Client: The target is a ferritin-like protein from Bacteroidales.

Target sequence: MKNLEVIGLKKNKKVTDALHQLLADYHIYYANLRGYHWNIKGCGFFSMHAKFEELYDAASEEIDVIAERLLQLDEIPENKIDKLALQAKLTAKGQPEPSEEMIKDVMEDLKYIIAAVRHLVELTDEAGDTVTNDIMMGILPSLEKKVWMINAFRS

Starting minibinder: GKSLLELAKGAKTVEELFAIIFKYVGEKQPDFKMELFFIALTIDEFDDEKFLEKFLKELEEYLKNNPNLSEEIKKLAEEVKEAVKEFLEKMNQ

Co-folded model of the target and the binder:
């Protein structure tokens, strides 16, 4: 209420609900990437380990961006891991198979995340929430590029 | 069979090029396919030319940091570099 009043933006429940959902799903996406990182094996372990760290670090940064935007919209981002896991629609993976099965799982996670981000682009455009729209538009290209490369890998 | 360079001549996009590379390398050295994939996946360049240049740089760093790779993988890496360089040259025509 306080921040929204100062910036002249009306609270939009559809936008904040979707951001809360995205926050929960991004936590599961992040956790899955970390699990893949721990379990990846084979040739070039050191290089592959560092590359996976880049992926989950980027996801962690995006989590912070989403959470901070919720605070700016006078919402309280959920930080209890059990509640985030219950809300998320993405499935947490317990010992993911390395290699091709892991990439299939990443693609499924990206599908859900991209759809959620695209939905927020539409909702925020309708709501006149220009900053949230810009944040979502900023996240989307990197996610779609990953799908593009995964498609090439799986061809 | 055909060489990687011959197969890659049919690629019209970066996506097609990498699909060919991943299939060729994966049939010979599946673990190296995975390494190439992660190199490509983590490049945050959206311009095709800059993406390919960064990929070559990252692949060269990978080889430098892994001097004990098998001769088969080193040969595959050189084939991959040649295919990417040829694609870059065609882009600049």
């Amino acid at each position: 209420m306080k921040n929204l009043e100062v910036i002249g933006l009306k609270k939009n429940k559809k936008v904040t609900d979707a951001l809360h959902q995205l926050l929960a799903d991004y936590h599961i996406y992040y956790a899955n990437l970390r699990g893949y990182h721990w379990n990846i094996k084979g040739c070039g372990f050191f290089s592959m380990h560092a590359k996976f760290e880049e992926l989950y670090d980027a996801a962690s940064e995006e989590i912070d961006v989403i959470a901070e935007r919720l605070l700016q919209l006078d919402e309280i981002p959920e930080n209890k891991i059990d509640k985030l896991a219950l809300q998320a629609k993405l499935t947490a993976k317990g010992q993911p198979e390395p290699s091709e099965e892991m990439i299939k799982d990443v693609m499924e996670d990206l599908k859900y995340i991209i759809a959620a981000v695209r939905h927020l682009v539409e909702l925020t455009d309708e709501a006149g929430d220009t900053v949230t729209n810009d944040i979502m538009m900023g996240i989307l290209p990197s996610l779609e590029k990953k799908v593009w490369m995964i498609n090439a890998f799986r061809s | 069979g055909k060489s990687l360079l011959e197969l890659a001549k049919g690629a019209k996009t970066v996506e097609e090029l990498f699909a060919i590379i991943f299939k060729y390398v994966g049939e010979k050295q599946p673990d190296f396919k995975m390494e190439l994939f992660f190199i490509a996946l983590t490049i945050d360049e959206f311009d095709d030319e800059k993406f390919l240049e960064k990929f070559l740089k990252e692949l060269e760093e990978y080889l430098k940091n892994n001097p004990n790779l098998s001769e088969e993988i080193k040969k595959l890496a050189e084939e991959v570099k040649e295919a990417v360089k040829e694609f870059l040259e065609k882009m600049n025509q």

Consultant: All the structures and binding effects we discuss are computed, and none is measured.

Client: The first candidate is I73L, in the binder's fifth helix. Is it worth pursuing?

Consultant: Not for binding, which is predicted to be about the same. Neither Ile73 nor leucine keeps a steady contact with the target, so rearranging the side chain's branches has little to act on. The starting design remains the current lead.

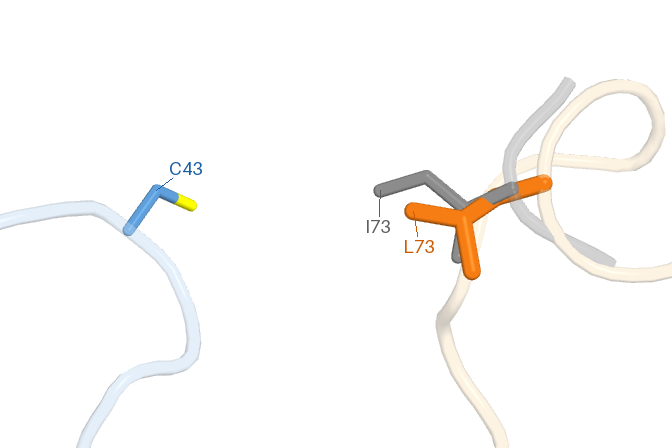
I73L near target Cys43, with the old side chain in gray, the new one in orange and target residues in blue. Dashes in these pictures mark polar contacts in a single prediction; the discussion ignores those that don't recur across predictions.

Client: Would F51Y, in the fourth helix, be a gain or a loss?

Consultant: Neither one, as modelled. The binder's Phe51 rests against target Lys145 and Met149, and tyrosine does likewise, with no hydrogen bond to the target from its added hydroxyl. Binder Leu41 also reaches target Ile150, to no evident benefit. Phe51 stays.

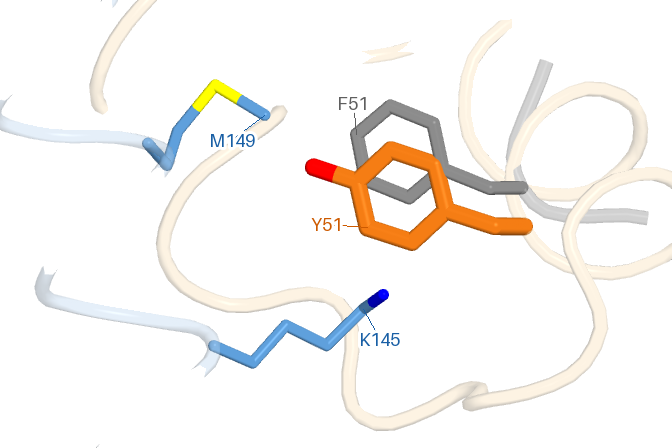
F51Y with target Lys145 and Met149.

Client: Where does A19V, in the second helix, land relative to the current lead?

Consultant: Above it in predicted binding. The binder's Ala19 touches target Ala152, while valine keeps that contact and extends to Ser155 at the end of the target chain. Its extra methyl groups probably cover surface that alanine is too short to reach. Val19 is carried forward.

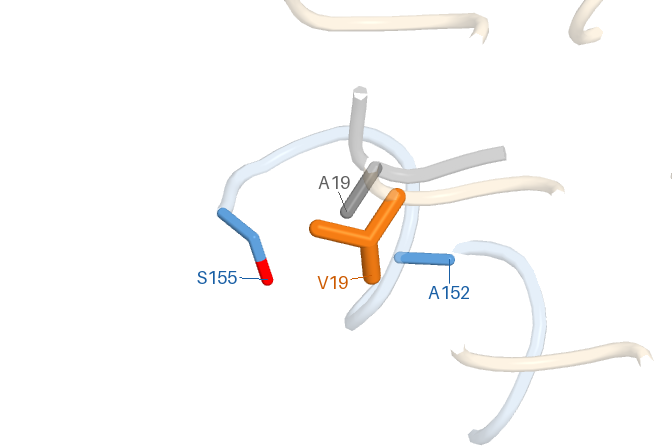
A19V with target Ala152 and Ser155.

Client: In which direction does F38L, in the third helix, push binding?

Consultant: Upward, according to the prediction. Phenylalanine and leucine both nestle against target Met48, Lys51 and Phe52. Elsewhere, binder Lys33 forms a salt bridge with target Glu100, and binder Glu35 loses its hydrogen bond to the backbone of target Gly44. With the same neighbors before and after, the cause is uncertain, but an aliphatic side chain may fit this largely nonpolar patch more easily than a rigid ring. Leu38 joins the current lead.

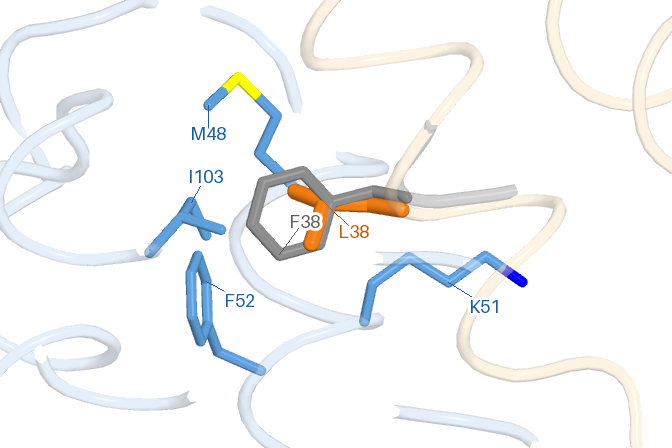
F38L with target Met48, Lys51, Phe52 and Ile103.

Client: Explain what T42A, further along that helix, does to binding.

Consultant: It leaves predicted binding essentially unchanged. The binder's Thr42 lies against target Lys51, Glu54 and Leu55, and alanine gives up only Glu54. The Lys33 salt bridge also goes, binder Glu45 and Phe46 lose their links to target Lys145, and binder Glu58 comes near the like charge of target Glu54. That sounds costly, so the contacts don't account well for the tie. Thr42 is retained.

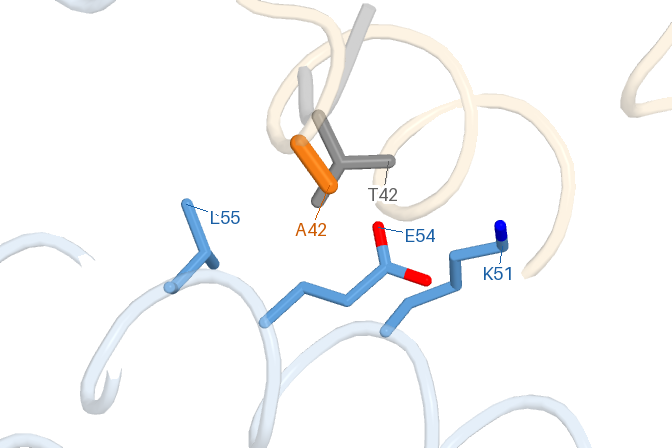
T42A with target Lys51, Glu54 and Leu55.

Client: Is I73T, back in the fifth helix, worth pursuing?

Consultant: Not for binding; the prediction hardly moves. Threonine is smaller and more polar than the binder's Ile73, but it too has no lasting contact with the target. The position appears to lie outside the interface, and the current lead stands.

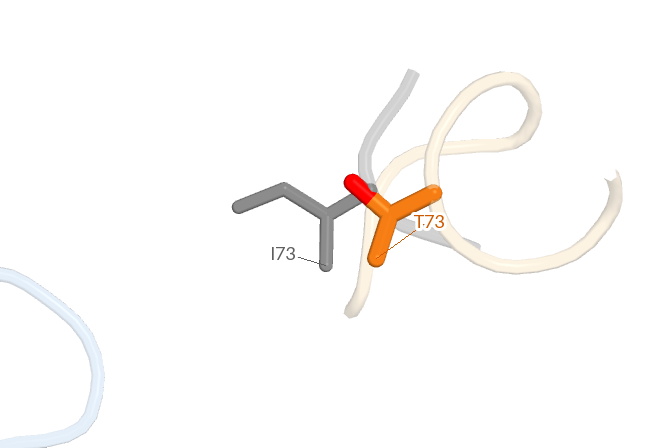
I73T, with no target residue close enough to be drawn.

Client: Would I43H, in the loop after the third helix, be a gain or a loss?

Consultant: A large predicted loss. The binder's Ile43 only grazes target Lys145. Histidine meets target Ala58 and Ser142 and hydrogen-bonds to Glu62, Ser142 and Lys146. Meanwhile, the binder loses the Lys33 salt bridge, the contact of Leu38 with target Lys51, and that of Tyr62 with target Ser47. I infer that accommodating histidine shifts the binder, costing more across the interface than the new bonds repay. Ile43 stays.

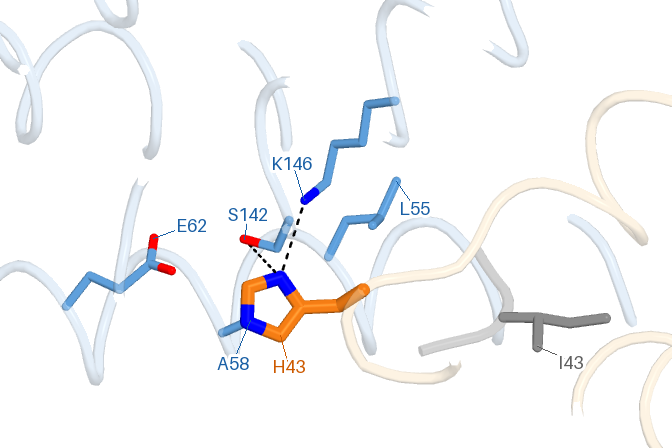
I43H, with the old binder laid onto the new pose, beside target Ala58, Glu62, Ser142 and Lys146.

Client: Where does a candidate with both F37Y and D44N land relative to the current lead?

Consultant: Far below it in the prediction, and its placement on the target is too uncertain to read new contacts from. In the current lead, Phe37 of the third helix sits among target Ile103, Met149, Ile150 and Phe153, while the binder's loop residue Asp44 just brushes target Ser142. Burying a tyrosine hydroxyl in such nonpolar surroundings is a plausible cause, but removing the aspartate's charge could matter too. Neither substitution is tested alone, and neither is kept.

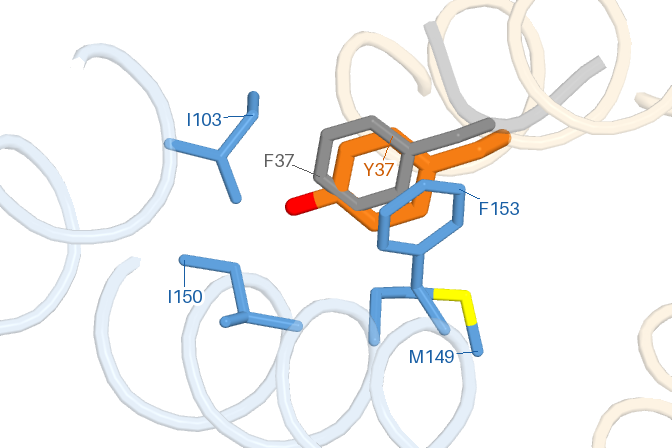
F37Y with target Ile103, Met149, Ile150 and Phe153.

Client: In which direction do V19Q and L41F together push binding?

Consultant: Downward, as computed. At binder position 19, glutamine keeps valine's contacts with target Ala152 and Ser155 and adds a hydrogen bond to Ser155. In the third helix, Leu41 lies against target Leu55, Lys146 and Ile150, and phenylalanine adds Met149. Binder Phe46, however, parts from target Lys145. The ring may crowd its site, or glutamine may be costly to strip of water; this pair can't tell us which. Val19 and Leu41 remain.

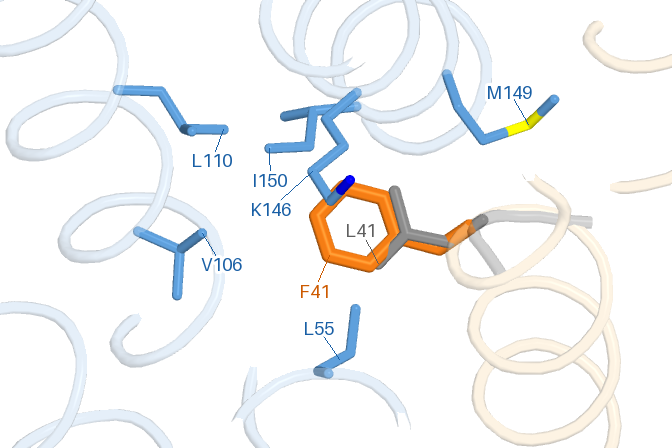
L41F with target Leu55, Lys146, Met149 and Ile150.

Client: Explain what E35M with I43A does to binding.

Consultant: The pair leaves it about level in the prediction. Glu35, in the binder's third helix, hydrogen-bonds to target Ser47 and touches Met48. Methionine trades the bond for close contact with Ser47, Met48 and Lys51. Alanine at binder position 43, like isoleucine, only skims target Lys145. Elsewhere, binder Asn66 gains a hydrogen bond to target Ser47, while binder Phe46 leaves target Ser142 and Lys145. Gains and losses may cancel, and the current lead is unchanged.

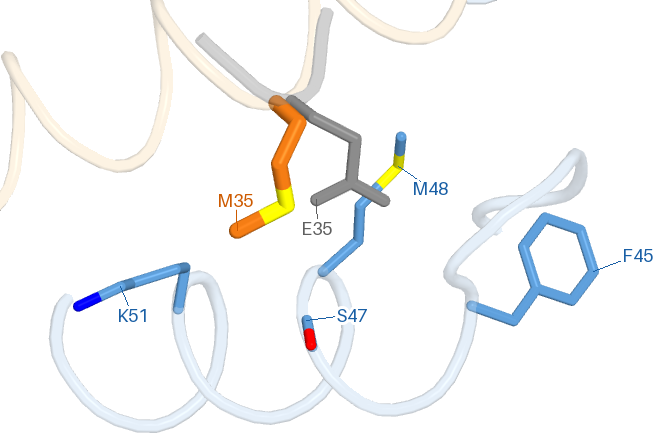
E35M with target Phe45, Ser47, Met48 and Lys51.

Client: Is the candidate combining E35L and L38M worth pursuing?

Consultant: Yes, it is predicted to bind better. Leucine at binder position 35 drops glutamate's hydrogen bond to target Ser47 but stays against Met48. Methionine at binder position 38 has the same partners as leucine: target Met48, Lys51 and Phe52. Removing a charge beside Met48 may help, as may methionine's ability to mold itself to a pocket, though the credit can't be divided. Both enter the current lead.

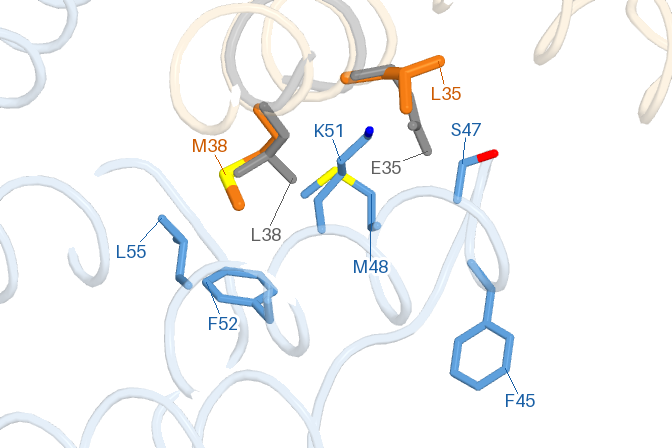
L38M and E35L with target Ser47, Met48, Lys51 and Phe52.

Client: Would L35F together with F51L be a gain or a loss?

Consultant: A predicted gain. At binder position 35, leucine's contact with target Met48 gives way to a ring lying against Ser47, which binder Tyr62 no longer touches. At binder position 51, phenylalanine's contacts with target Lys145 and Met149 shrink to a glancing approach by leucine to Lys145 and Trp148. These contacts don't readily explain the improvement, and it belongs to the pair. Phe35 and Leu51 are carried forward.

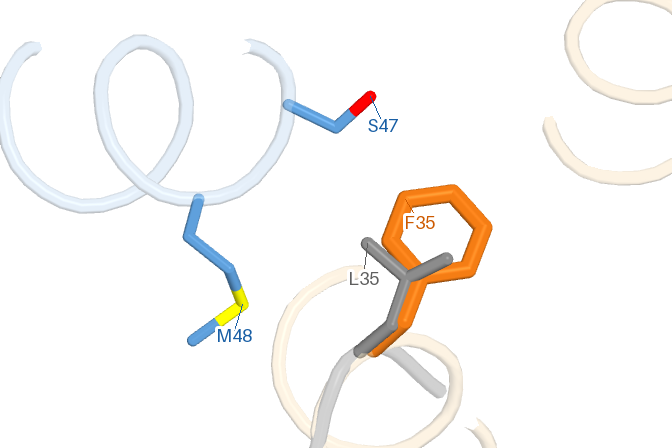
L35F with target Ser47 and Met48.

Client: Where does D31F, early in the third helix, land relative to the current lead?

Consultant: Below it, as modelled. The binder's Asp31 sits against Cys43 in a target loop. Phenylalanine meets target Gly42 instead, and binder Leu41 loses contact with target Met149. A bulky ring may suit this spot poorly. Aspartate near the start of a helix can also stabilize it, which may be part of what is lost. Asp31 stays.

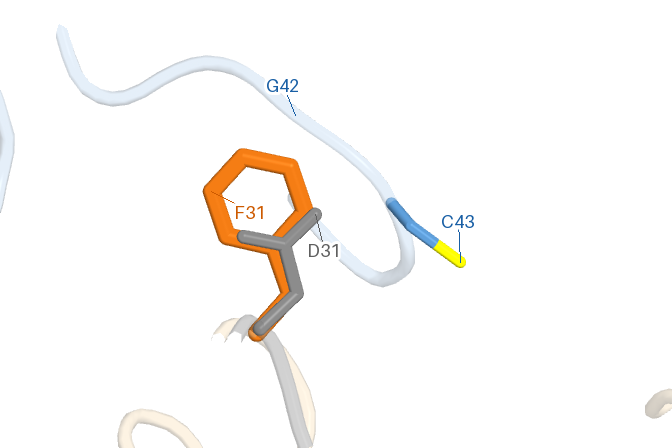
D31F with target Gly42 and Cys43.

Client: In which direction does F35E push binding?

Consultant: Downward, by the prediction. The binder's Phe35 leans on target Ser47. Glutamate touches target Cys43 and Met48 and hydrogen-bonds to Ser47 and the backbone of Gly44, and binder Tyr62 returns to target Ser47. Those bonds may not repay the cost of drawing a charged group out of water. This single substitution shows that the predictions prefer phenylalanine to glutamate here, though it says nothing about phenylalanine versus leucine. Phe35 is kept.

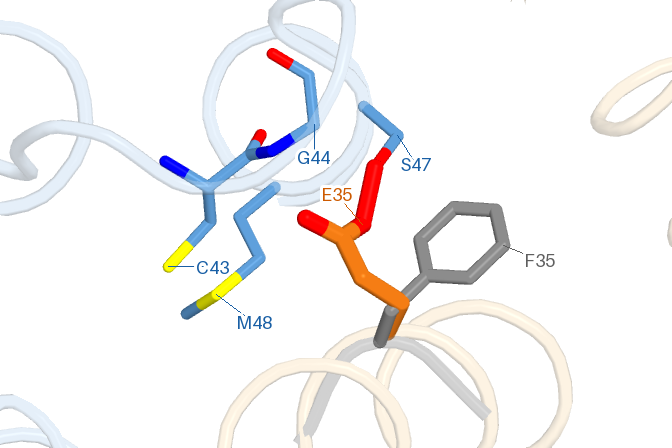
F35E with target Cys43, Gly44, Ser47 and Met48.

Client: Explain what D31R does to binding.

Consultant: It impairs predicted binding. Arginine gives up the contact of binder Asp31 with target Cys43, reaching target Gly42 and Phe46 and hydrogen-bonding to the Gly42 backbone. Binder Phe35 comes away from target Ser47. Since arginine and phenylalanine both fare worse at position 31, the likely shared problem is added bulk or the loss of aspartate itself. Asp31 remains.

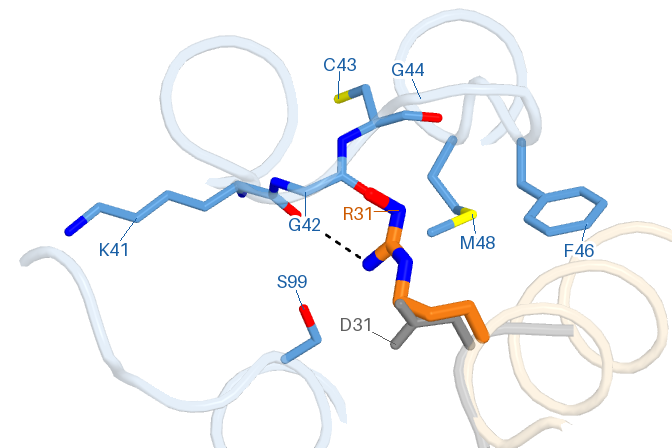
D31R with target Gly42, Cys43 and Phe46.

Client: Which design is best overall?

Consultant: The one from the L35F and F51L candidate. Relative to the start it carries A19V, E35F, F38M and F51L. It is predicted to bind far better, with a confidently modelled interface.

Final sequence: GKSLLELAKGAKTVEELFVIIFKYVGEKQPDFKMFLFMIALTIDEFDDEKLLEKFLKELEEYLKNNPNLSEEIKKLAEEVKEAVKEFLEKMNQ

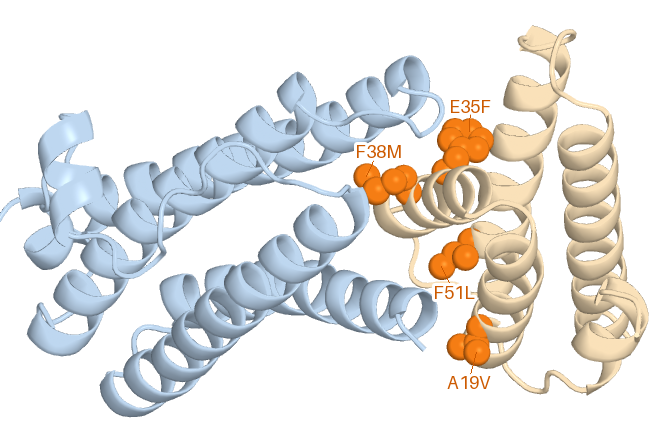
The final complex, with the target in pale blue, the binder in pale orange and side chains that differ from the start as orange spheres.

Client: What does this target want from a binder?

Consultant: The predictions favor a mostly nonpolar face built from the binder's second and third helices. On the second, Val14, Phe18, Val19 and Phe22 cover target Trp148, Met149, Ala152, Phe153 and Ser155, with valine preferred to alanine at position 19. On the third, Met34, Phe37, Met38 and Leu41 fill the hydrophobic surface around target Met48, Phe52, Leu55, Ile103, Ile150 and Phe153. Position 38 favors an aliphatic side chain, leucine or methionine, and position 35 favors phenylalanine over glutamate.

Around that core, binder Asp31 sits by target Cys43, and binder Phe46 covers target Pro141, Ser142 and Lys145. Binder Glu15 hydrogen-bonds to target Trp148, and binder Glu58 forms a salt bridge with target Lys51, although these last three binder positions go untested. Binder positions 42, 51 and 73 tolerate the changes tried.

The predictions argue against histidine at binder position 43, bulky replacements for Asp31, and the pairs F37Y with D44N and V19Q with L41F. Several candidates add hydrogen bonds and still fall behind, so they favor a comfortable nonpolar fit over extra polar contacts.